Biochemist: The target is the bacterial REDY-like protein HapK: MSDIVFFLTTLHSEEVREAYETWVKEVDQPLADNLPGVDRYRVVRLSGPVMDGVALPTYSYIEIIELSDLELYKQSIATAPPDFFDQFRSYIADFDAVAGTVVQ

The starting design is a 69-residue minibinder: SMKEYLEEFIRPNKMILGWIYEIYVFVIEIQKKKGASEEKIKELRRDFGKALRKQVRKIEDLVEELAKQ

Predicted starting complex, target first:
């Protein structure tokens, strides 16, 4: 089953962007690459529209999490130490999350 | 400095190693309690070992790079 989870995130402010991206590279990515149920983890900075006249996105980043096992991933998140989430929330003011499957 | 390099790059990787250990231990316990097959548990233990070795190798590579300084 080709499950993908998306996290649509918003930074507290532009002031934390550089520190957040450093944290992603040094802490977030290495942890996520080794989580039960995760095949691939990517954090994508949203830079704006690709077409004239299209509004800018309201989110700062999209996390794309390709899963081998959604249940294991949910268990991994549920058991992750509070310190990790405290670090994440120090950069991220708000997020929306959704799971889906590839249509093909 | 050497001390700054150690604190900035190696210490966070040790923290990540501890997090990997904790998550896998709890996930395996949950799966056992939910009646997961022996095959599933063996797969999780293999993934756990692989994740630990990968993170340990990353720490070793950082230490080796430091030794070249």
């Amino acid at each position: 089953m080709s499950d993908i989870v998306f996290f649509l995130t918003t930074l507290h402010s532009e002031e934390v962007r550089e520190a957040y991206e450093t944290w992603v590279k040094e802490v977030d990515q290495p942890l996520a690459d080794n989580l039960p149920g995760v095949d691939r983890y990517r954090v994508v900075r949203l830079s704006g529209p690709v077409m004239d006249g299209v509004a800018l996105p309201t989110y700062s980043y999209i996390e794309i999490i390709e899963l081998s096992d959604l249940e294991l991933y949910k268990q991994s998140i549920a058991t992750a130490p509070p310190d990790f989430f405290d670090q994440f929330r120090s950069y991220i003011a708000d997020f929306d999350a959704v799971a889906g499957t590839v249509v093909q | 400095s050497m001390k700054e390099y150690l604190e900035e790059f190696i210490r966070p990787n040790k923290m990540i190693l501890g997090w990997i250990y904790e998550i896998y231990v709890f996930v395996i316990e949950i799966q056992k309690k939910k009646g997961a097959s022996e095959e599933k548990i063996k797969e999780l233990r293999r993934d756990f070992g692989k994740a630990l070795r990968k993170q340990v190798r990353k720490i070793e590579d950082l230490v080796e790079e430091l030794a070249k300084q």

How does it sit on the target?

Structural biologist: Every structure and outcome here is computed, not measured. The binder's first helix makes most of the contact. Its W19 lies against target V27, L31, P81, D83 and F84, and its I23 against target L35, P36, S76, A80 and P81. The second helix reaches target N34, D69 and L72. Each trial is compared with the parent sequence, meaning the best design so far.

Biochemist: Is E8K predicted to be harmful or helpful to the complex?

Structural biologist: Neither; roughly neutral. Neither side chain makes lasting contact with the target, which may explain why reversing the charge matters little here. The swap is not kept.

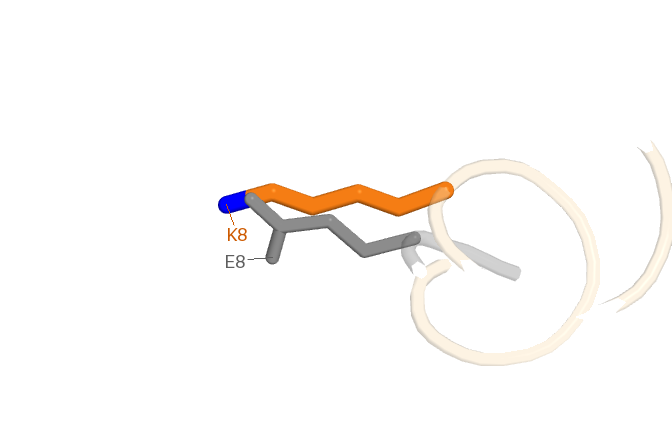
E8K is shown with the old side chain gray and the new one orange; target residues, blue in close-ups, are too distant to appear. Here and below, any dashes link polar atoms that lie close in one sampled model; the text counts only contacts that most of the models share.

Biochemist: Briefly: F26M and predicted binding?

Structural biologist: Impairs it greatly. Binder F26 rests on target T79, and the variant cannot be placed reliably. A flexible methionine may be a poor substitute for that broad, rigid ring.

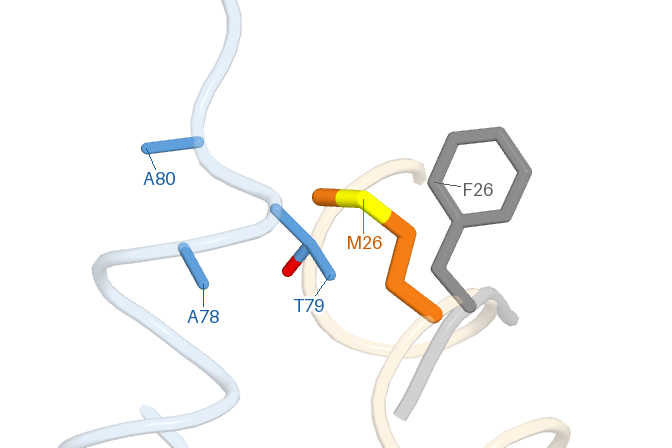
F26M is overlaid on the parent's pose beside target A78, T79 and A80.

Biochemist: Assume K58V is introduced. Is binding predicted to drop?

Structural biologist: Yes, steeply. K58, on the second helix, only grazes target P30, yet the variant has no dependable placement. That faint contact doesn't explain so large a loss.

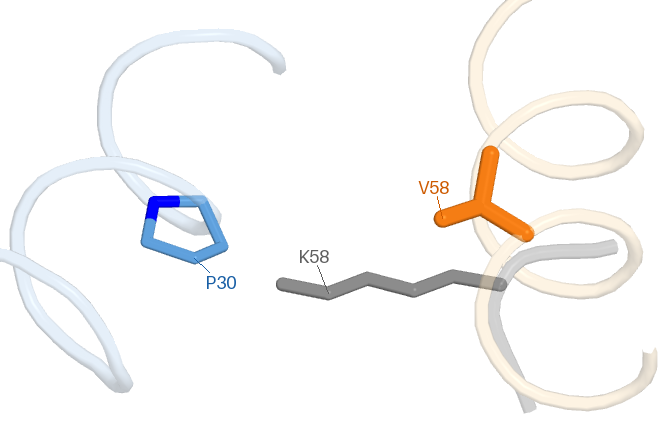
K58V is overlaid on the parent's pose near target P30.

Biochemist: How does Y24S stack up against the parent sequence on predicted binding?

Structural biologist: Behind it. Binder Y24 lies against target P36, and aromatic rings often pair well with proline. Serine is probably too small to cover it, though the variant's position is uncertain.

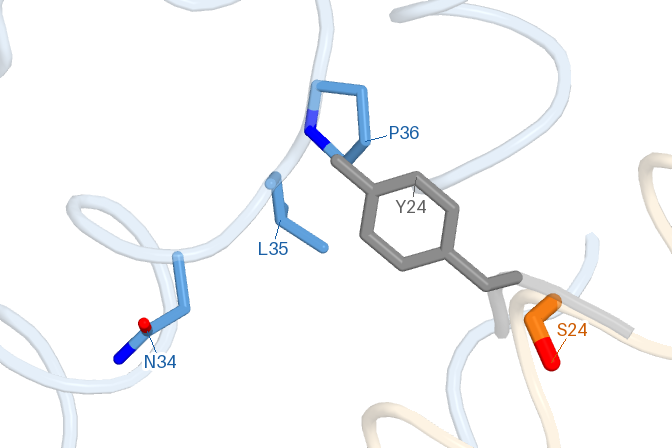
Y24S is shown with target N34, L35 and P36.

Biochemist: Judge the Y24M variant: does modelled binding drop?

Structural biologist: Yes, it drops, again with an uncertain pose. Methionine offers more hydrophobic bulk than serine, so the result suggests that the ring's shape matters beside target P36.

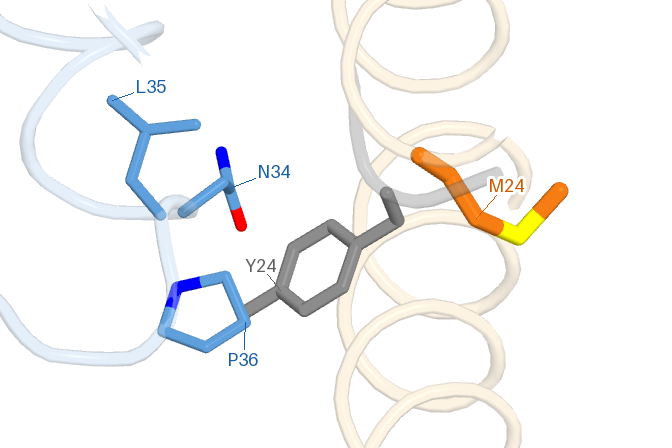
Y24M is shown with target N34, L35 and P36.

Biochemist: Is K34A expected to harm or help the complex?

Structural biologist: Harm it, badly. Binder K34 forms a salt bridge with target E71, and the variant finds no clear seat. Alanine has neither charge nor reach, so losing that pairing is a plausible cause.

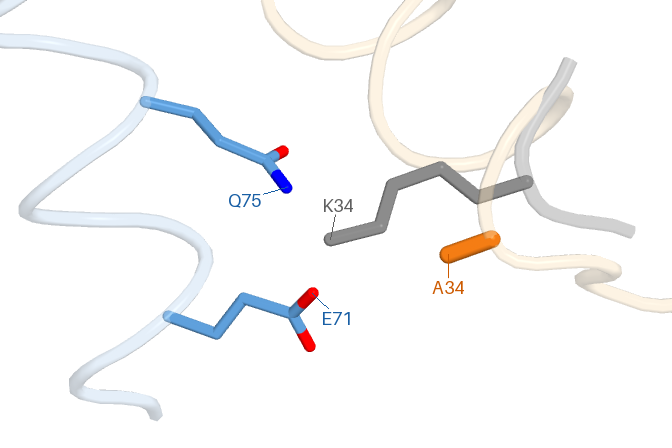
K34A is superposed on the parent's pose near target E71 and Q75.

Biochemist: In brief: Q31R and computed binding?

Structural biologist: Impairs it severely. Binder Q31 touches target L72 and hydrogen-bonds to target Q75. The longer, charged arginine may not fit that space, but the variant's geometry is too uncertain to tell.

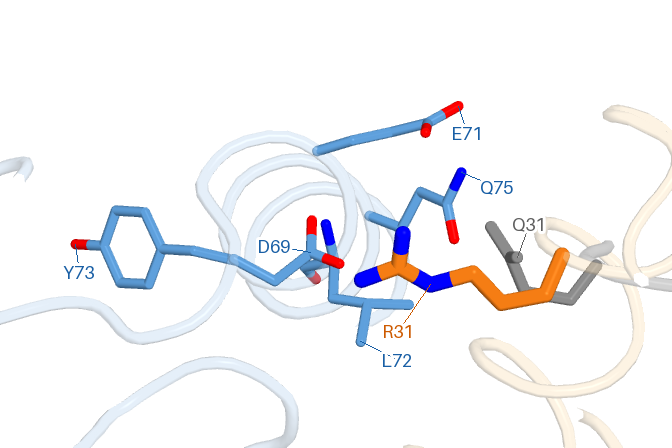
Q31R is superposed on the parent's pose among target D69, E71, L72, Y73 and Q75.

Biochemist: Suppose W19I+I23Y is introduced. Is binding predicted to fall?

Structural biologist: Yes, a long way, and no trustworthy arrangement emerges. Binder W19 and I23 cover the largely nonpolar patch around target L31, L35 and P81. Shrinking one could leave a gap and enlarging the other could crowd it, but this trial cannot separate the two.

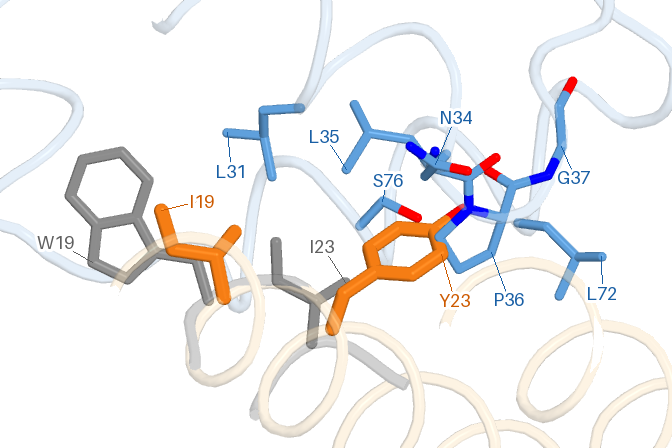
W19I+I23Y is overlaid on the parent's pose, with target residues including L31, L35, P36 and S76.

Biochemist: Where does Y24R+Q31R stand against the parent sequence on predicted binding?

Structural biologist: Behind it. It replaces both the ring on target P36 and the amide bonded to target Q75. The loss is smaller than with Q31R alone, and without a reliable pose the contacts cannot say why.

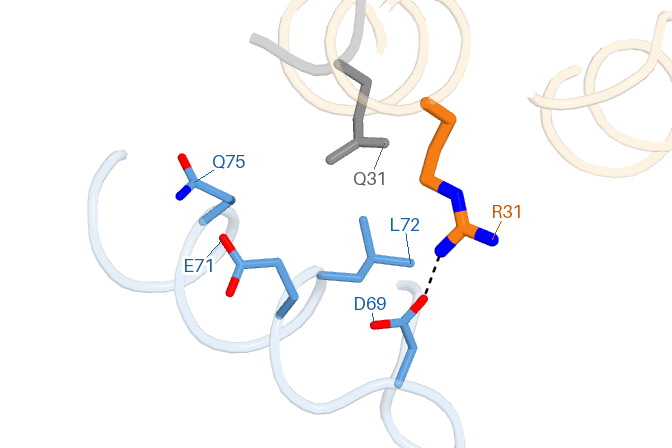
The Q31R swap of this pair is shown with target D69, E71, L72 and Q75.

Biochemist: Judge I30L+K34H: does predicted binding drop?

Structural biologist: Yes, sharply, leaving the placement unresolved. Binder I30 leans on target Q75, while binder K34 pairs with target E71. Histidine is shorter and mostly uncharged, so it probably cannot sustain the salt bridge, though leucine's different branching may also contribute.

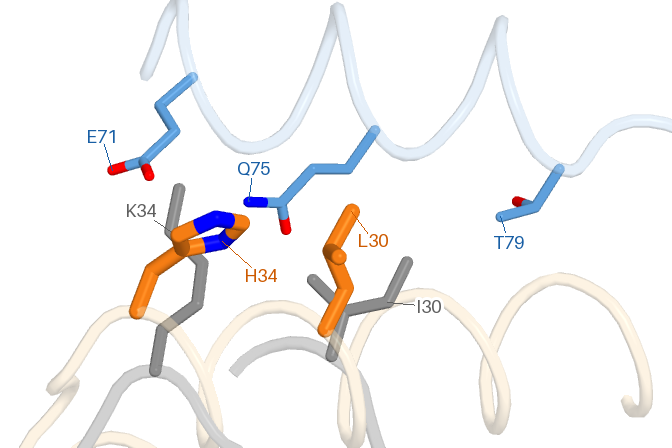
I30L+K34H is laid over the parent's pose beside target E71, Q75 and T79.

Biochemist: Is K34E+K54Q harmful or helpful to the modelled complex?

Structural biologist: Very harmful, with no convincing pose. Glutamate would put a negative charge beside target E71, and repulsion would fit the other losses at binder position 34. Binder K54 only brushes target D33 and N34, but its swap may share the blame.

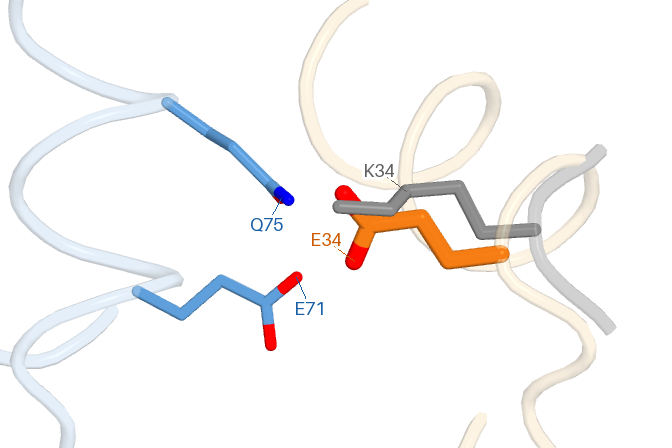
The K34E swap is laid over the parent's pose beside target E71 and Q75.

Biochemist: Briefly: K54L alone and predicted binding?

Structural biologist: Impairs it heavily, and the placement is again doubtful. Lysine may suit the polar surroundings of target D33 and N34 better than leucine does, although such light contacts hardly explain the size of the loss. The starting design remains the parent sequence.

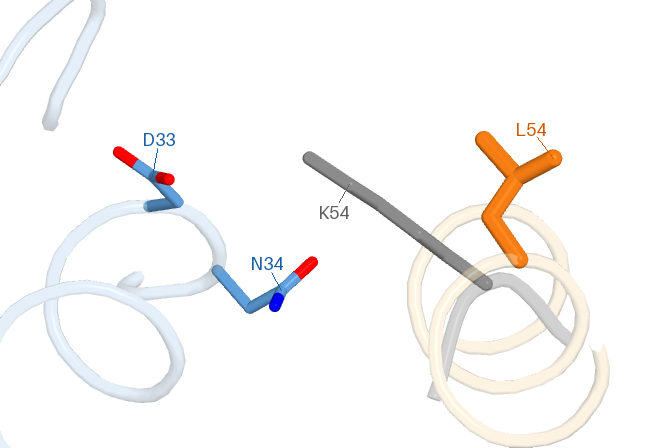
K54L is superposed on the parent's pose near target D33 and N34.

Biochemist: Assume P12I+D47L is introduced. Is binding predicted to drop?

Structural biologist: No, it's predicted to rise. Neither original residue holds a contact with the target. Binder I12 now skims target E26 and V27, while binder L47 makes no consistent contact. Binder F9 gains target E26, and binder I16 loses target P30 and L31. Removing proline may steady the first helix, and leucine favors helices more than aspartate does, but neither swap is isolated. Both enter the parent sequence.

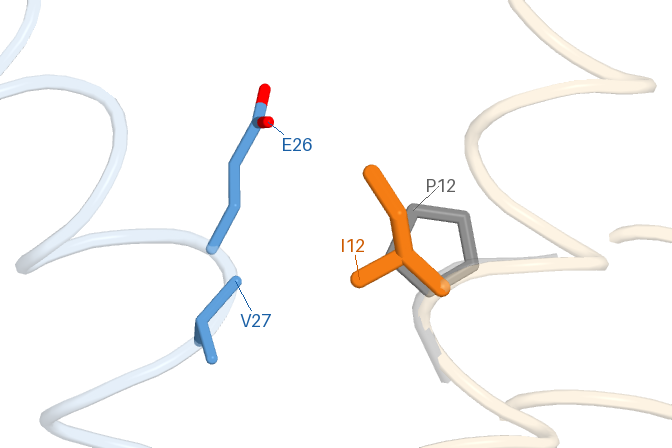
The P12I swap is shown with target E26 and V27.

Biochemist: How does Y24V stack up against this parent sequence on predicted binding?

Structural biologist: Far behind it. Here binder Y24 both covers target P36 and hydrogen-bonds to the backbone of target N34; valine does neither. Binder V27 and K40 also lose target P36 and L72, respectively. New contacts from binder I16 to target L31 and binder F48 to target P36 apparently don't compensate, so tyrosine stays.

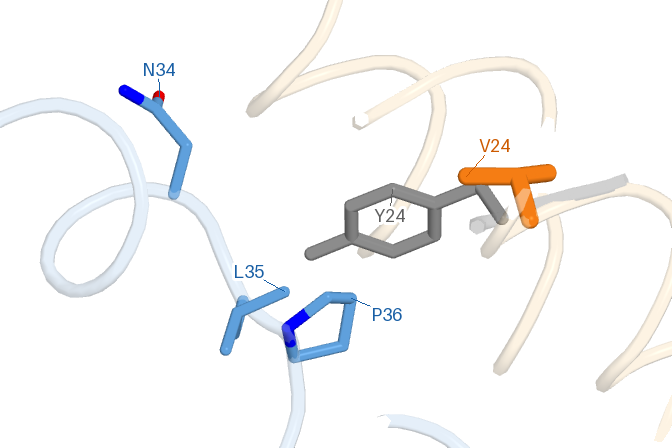
Y24V is shown with target N34, L35 and P36.

Biochemist: Judge E8K on this background: does modelled binding drop?

Structural biologist: No, it climbs. Binder E8 has no lasting partner, whereas lysine just reaches target E26, and binder I23 gains target T79. Charge attraction may count now because P12I+D47L has brought this end of the helix toward the target. A swap that is neutral in one background can help in another, and this one is kept.

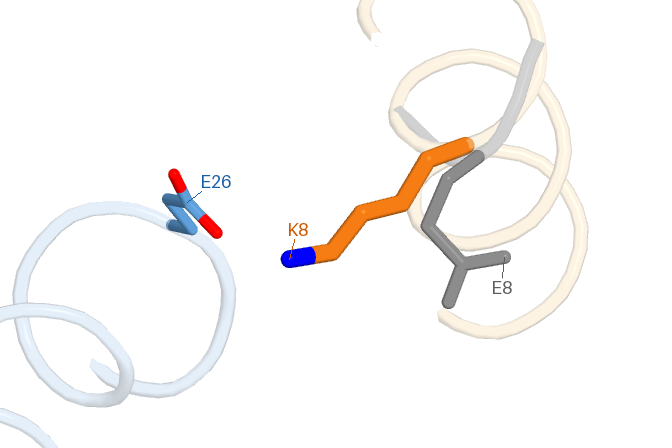
E8K is shown with target E26.

Biochemist: Is I23V+A51Y predicted to harm or help?

Structural biologist: Harm, by a wide margin, with no settled pose. Binder I23 contacts target L35, P36, S76, T79 and P81, and binder A51 sits against target N34. Valine may underfill the first site or tyrosine overfill the second. Neither is carried forward.

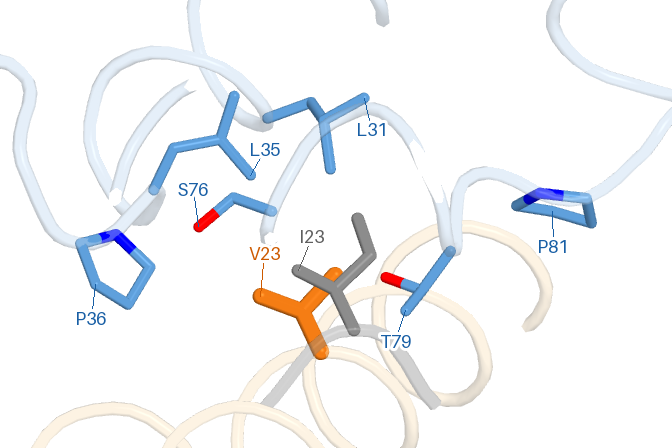
The I23V swap is shown among target L31, L35, P36, S76, T79 and P81.

Biochemist: Briefly: Q31N and predicted binding?

Structural biologist: Improves it greatly, and it joins the parent sequence. Asparagine keeps the hydrogen bond to target Q75 but gives up target L72. Binder I12 settles onto target E26 and V27, and binder W19 gains target Q87. Meanwhile binder Y24 loses target N34 and P36, and binder V27 also leaves that proline. The shorter amide may let the helix seat differently, which would fit the longer arginine's poor showing.

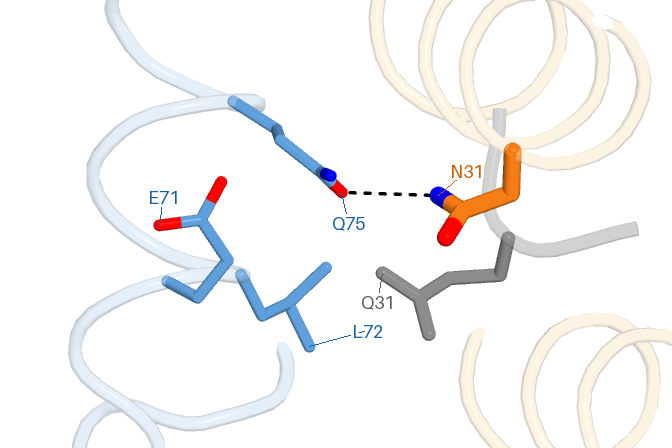
Q31N is shown with target E71, L72 and Q75.

Biochemist: Which design comes out best overall?

Structural biologist: The one carrying E8K+P12I+Q31N+D47L: SMKEYLEKFIRINKMILGWIYEIYVFVIEINKKKGASEEKIKELRRLFGKALRKQVRKIEDLVEELAKQ

It is predicted to bind far better than the start, with a confidently modelled interface. Binder K8 forms a salt bridge with target E26. On the binder's second helix, L47, F48 and A51 gather around target P36, while Q55 and the A51 backbone hydrogen-bond to target N34.

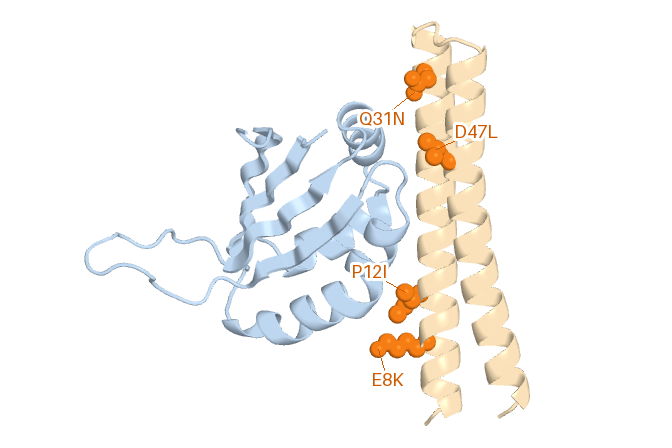
The whole complex shows the target in pale blue and the binder in pale orange, with side chains that differ from the start as orange spheres.

Biochemist: So what does this target want from a binder?

Structural biologist: The predictions favor a hydrophobic helical face with a positive charge at each end. Binder W19 and I23 cover the patch around target L31 and P81, though they are only varied in pairs, and the ring of binder F26 covers target T79. Binder K8 and K34 pair with target E26 and E71, and a short amide at binder position 31 meets target Q75. The nonpolar I12 and L47 are favored together over proline and aspartate.

The predictions also favor keeping binder K54 and K58, despite their light contacts at the start. Tyrosine beats every replacement tried at binder position 24, although its contacts fade in the best design. Disfavored changes include arginine at 31, removing or reversing the charge at 34, and the paired size changes involving positions 19, 23 and 51.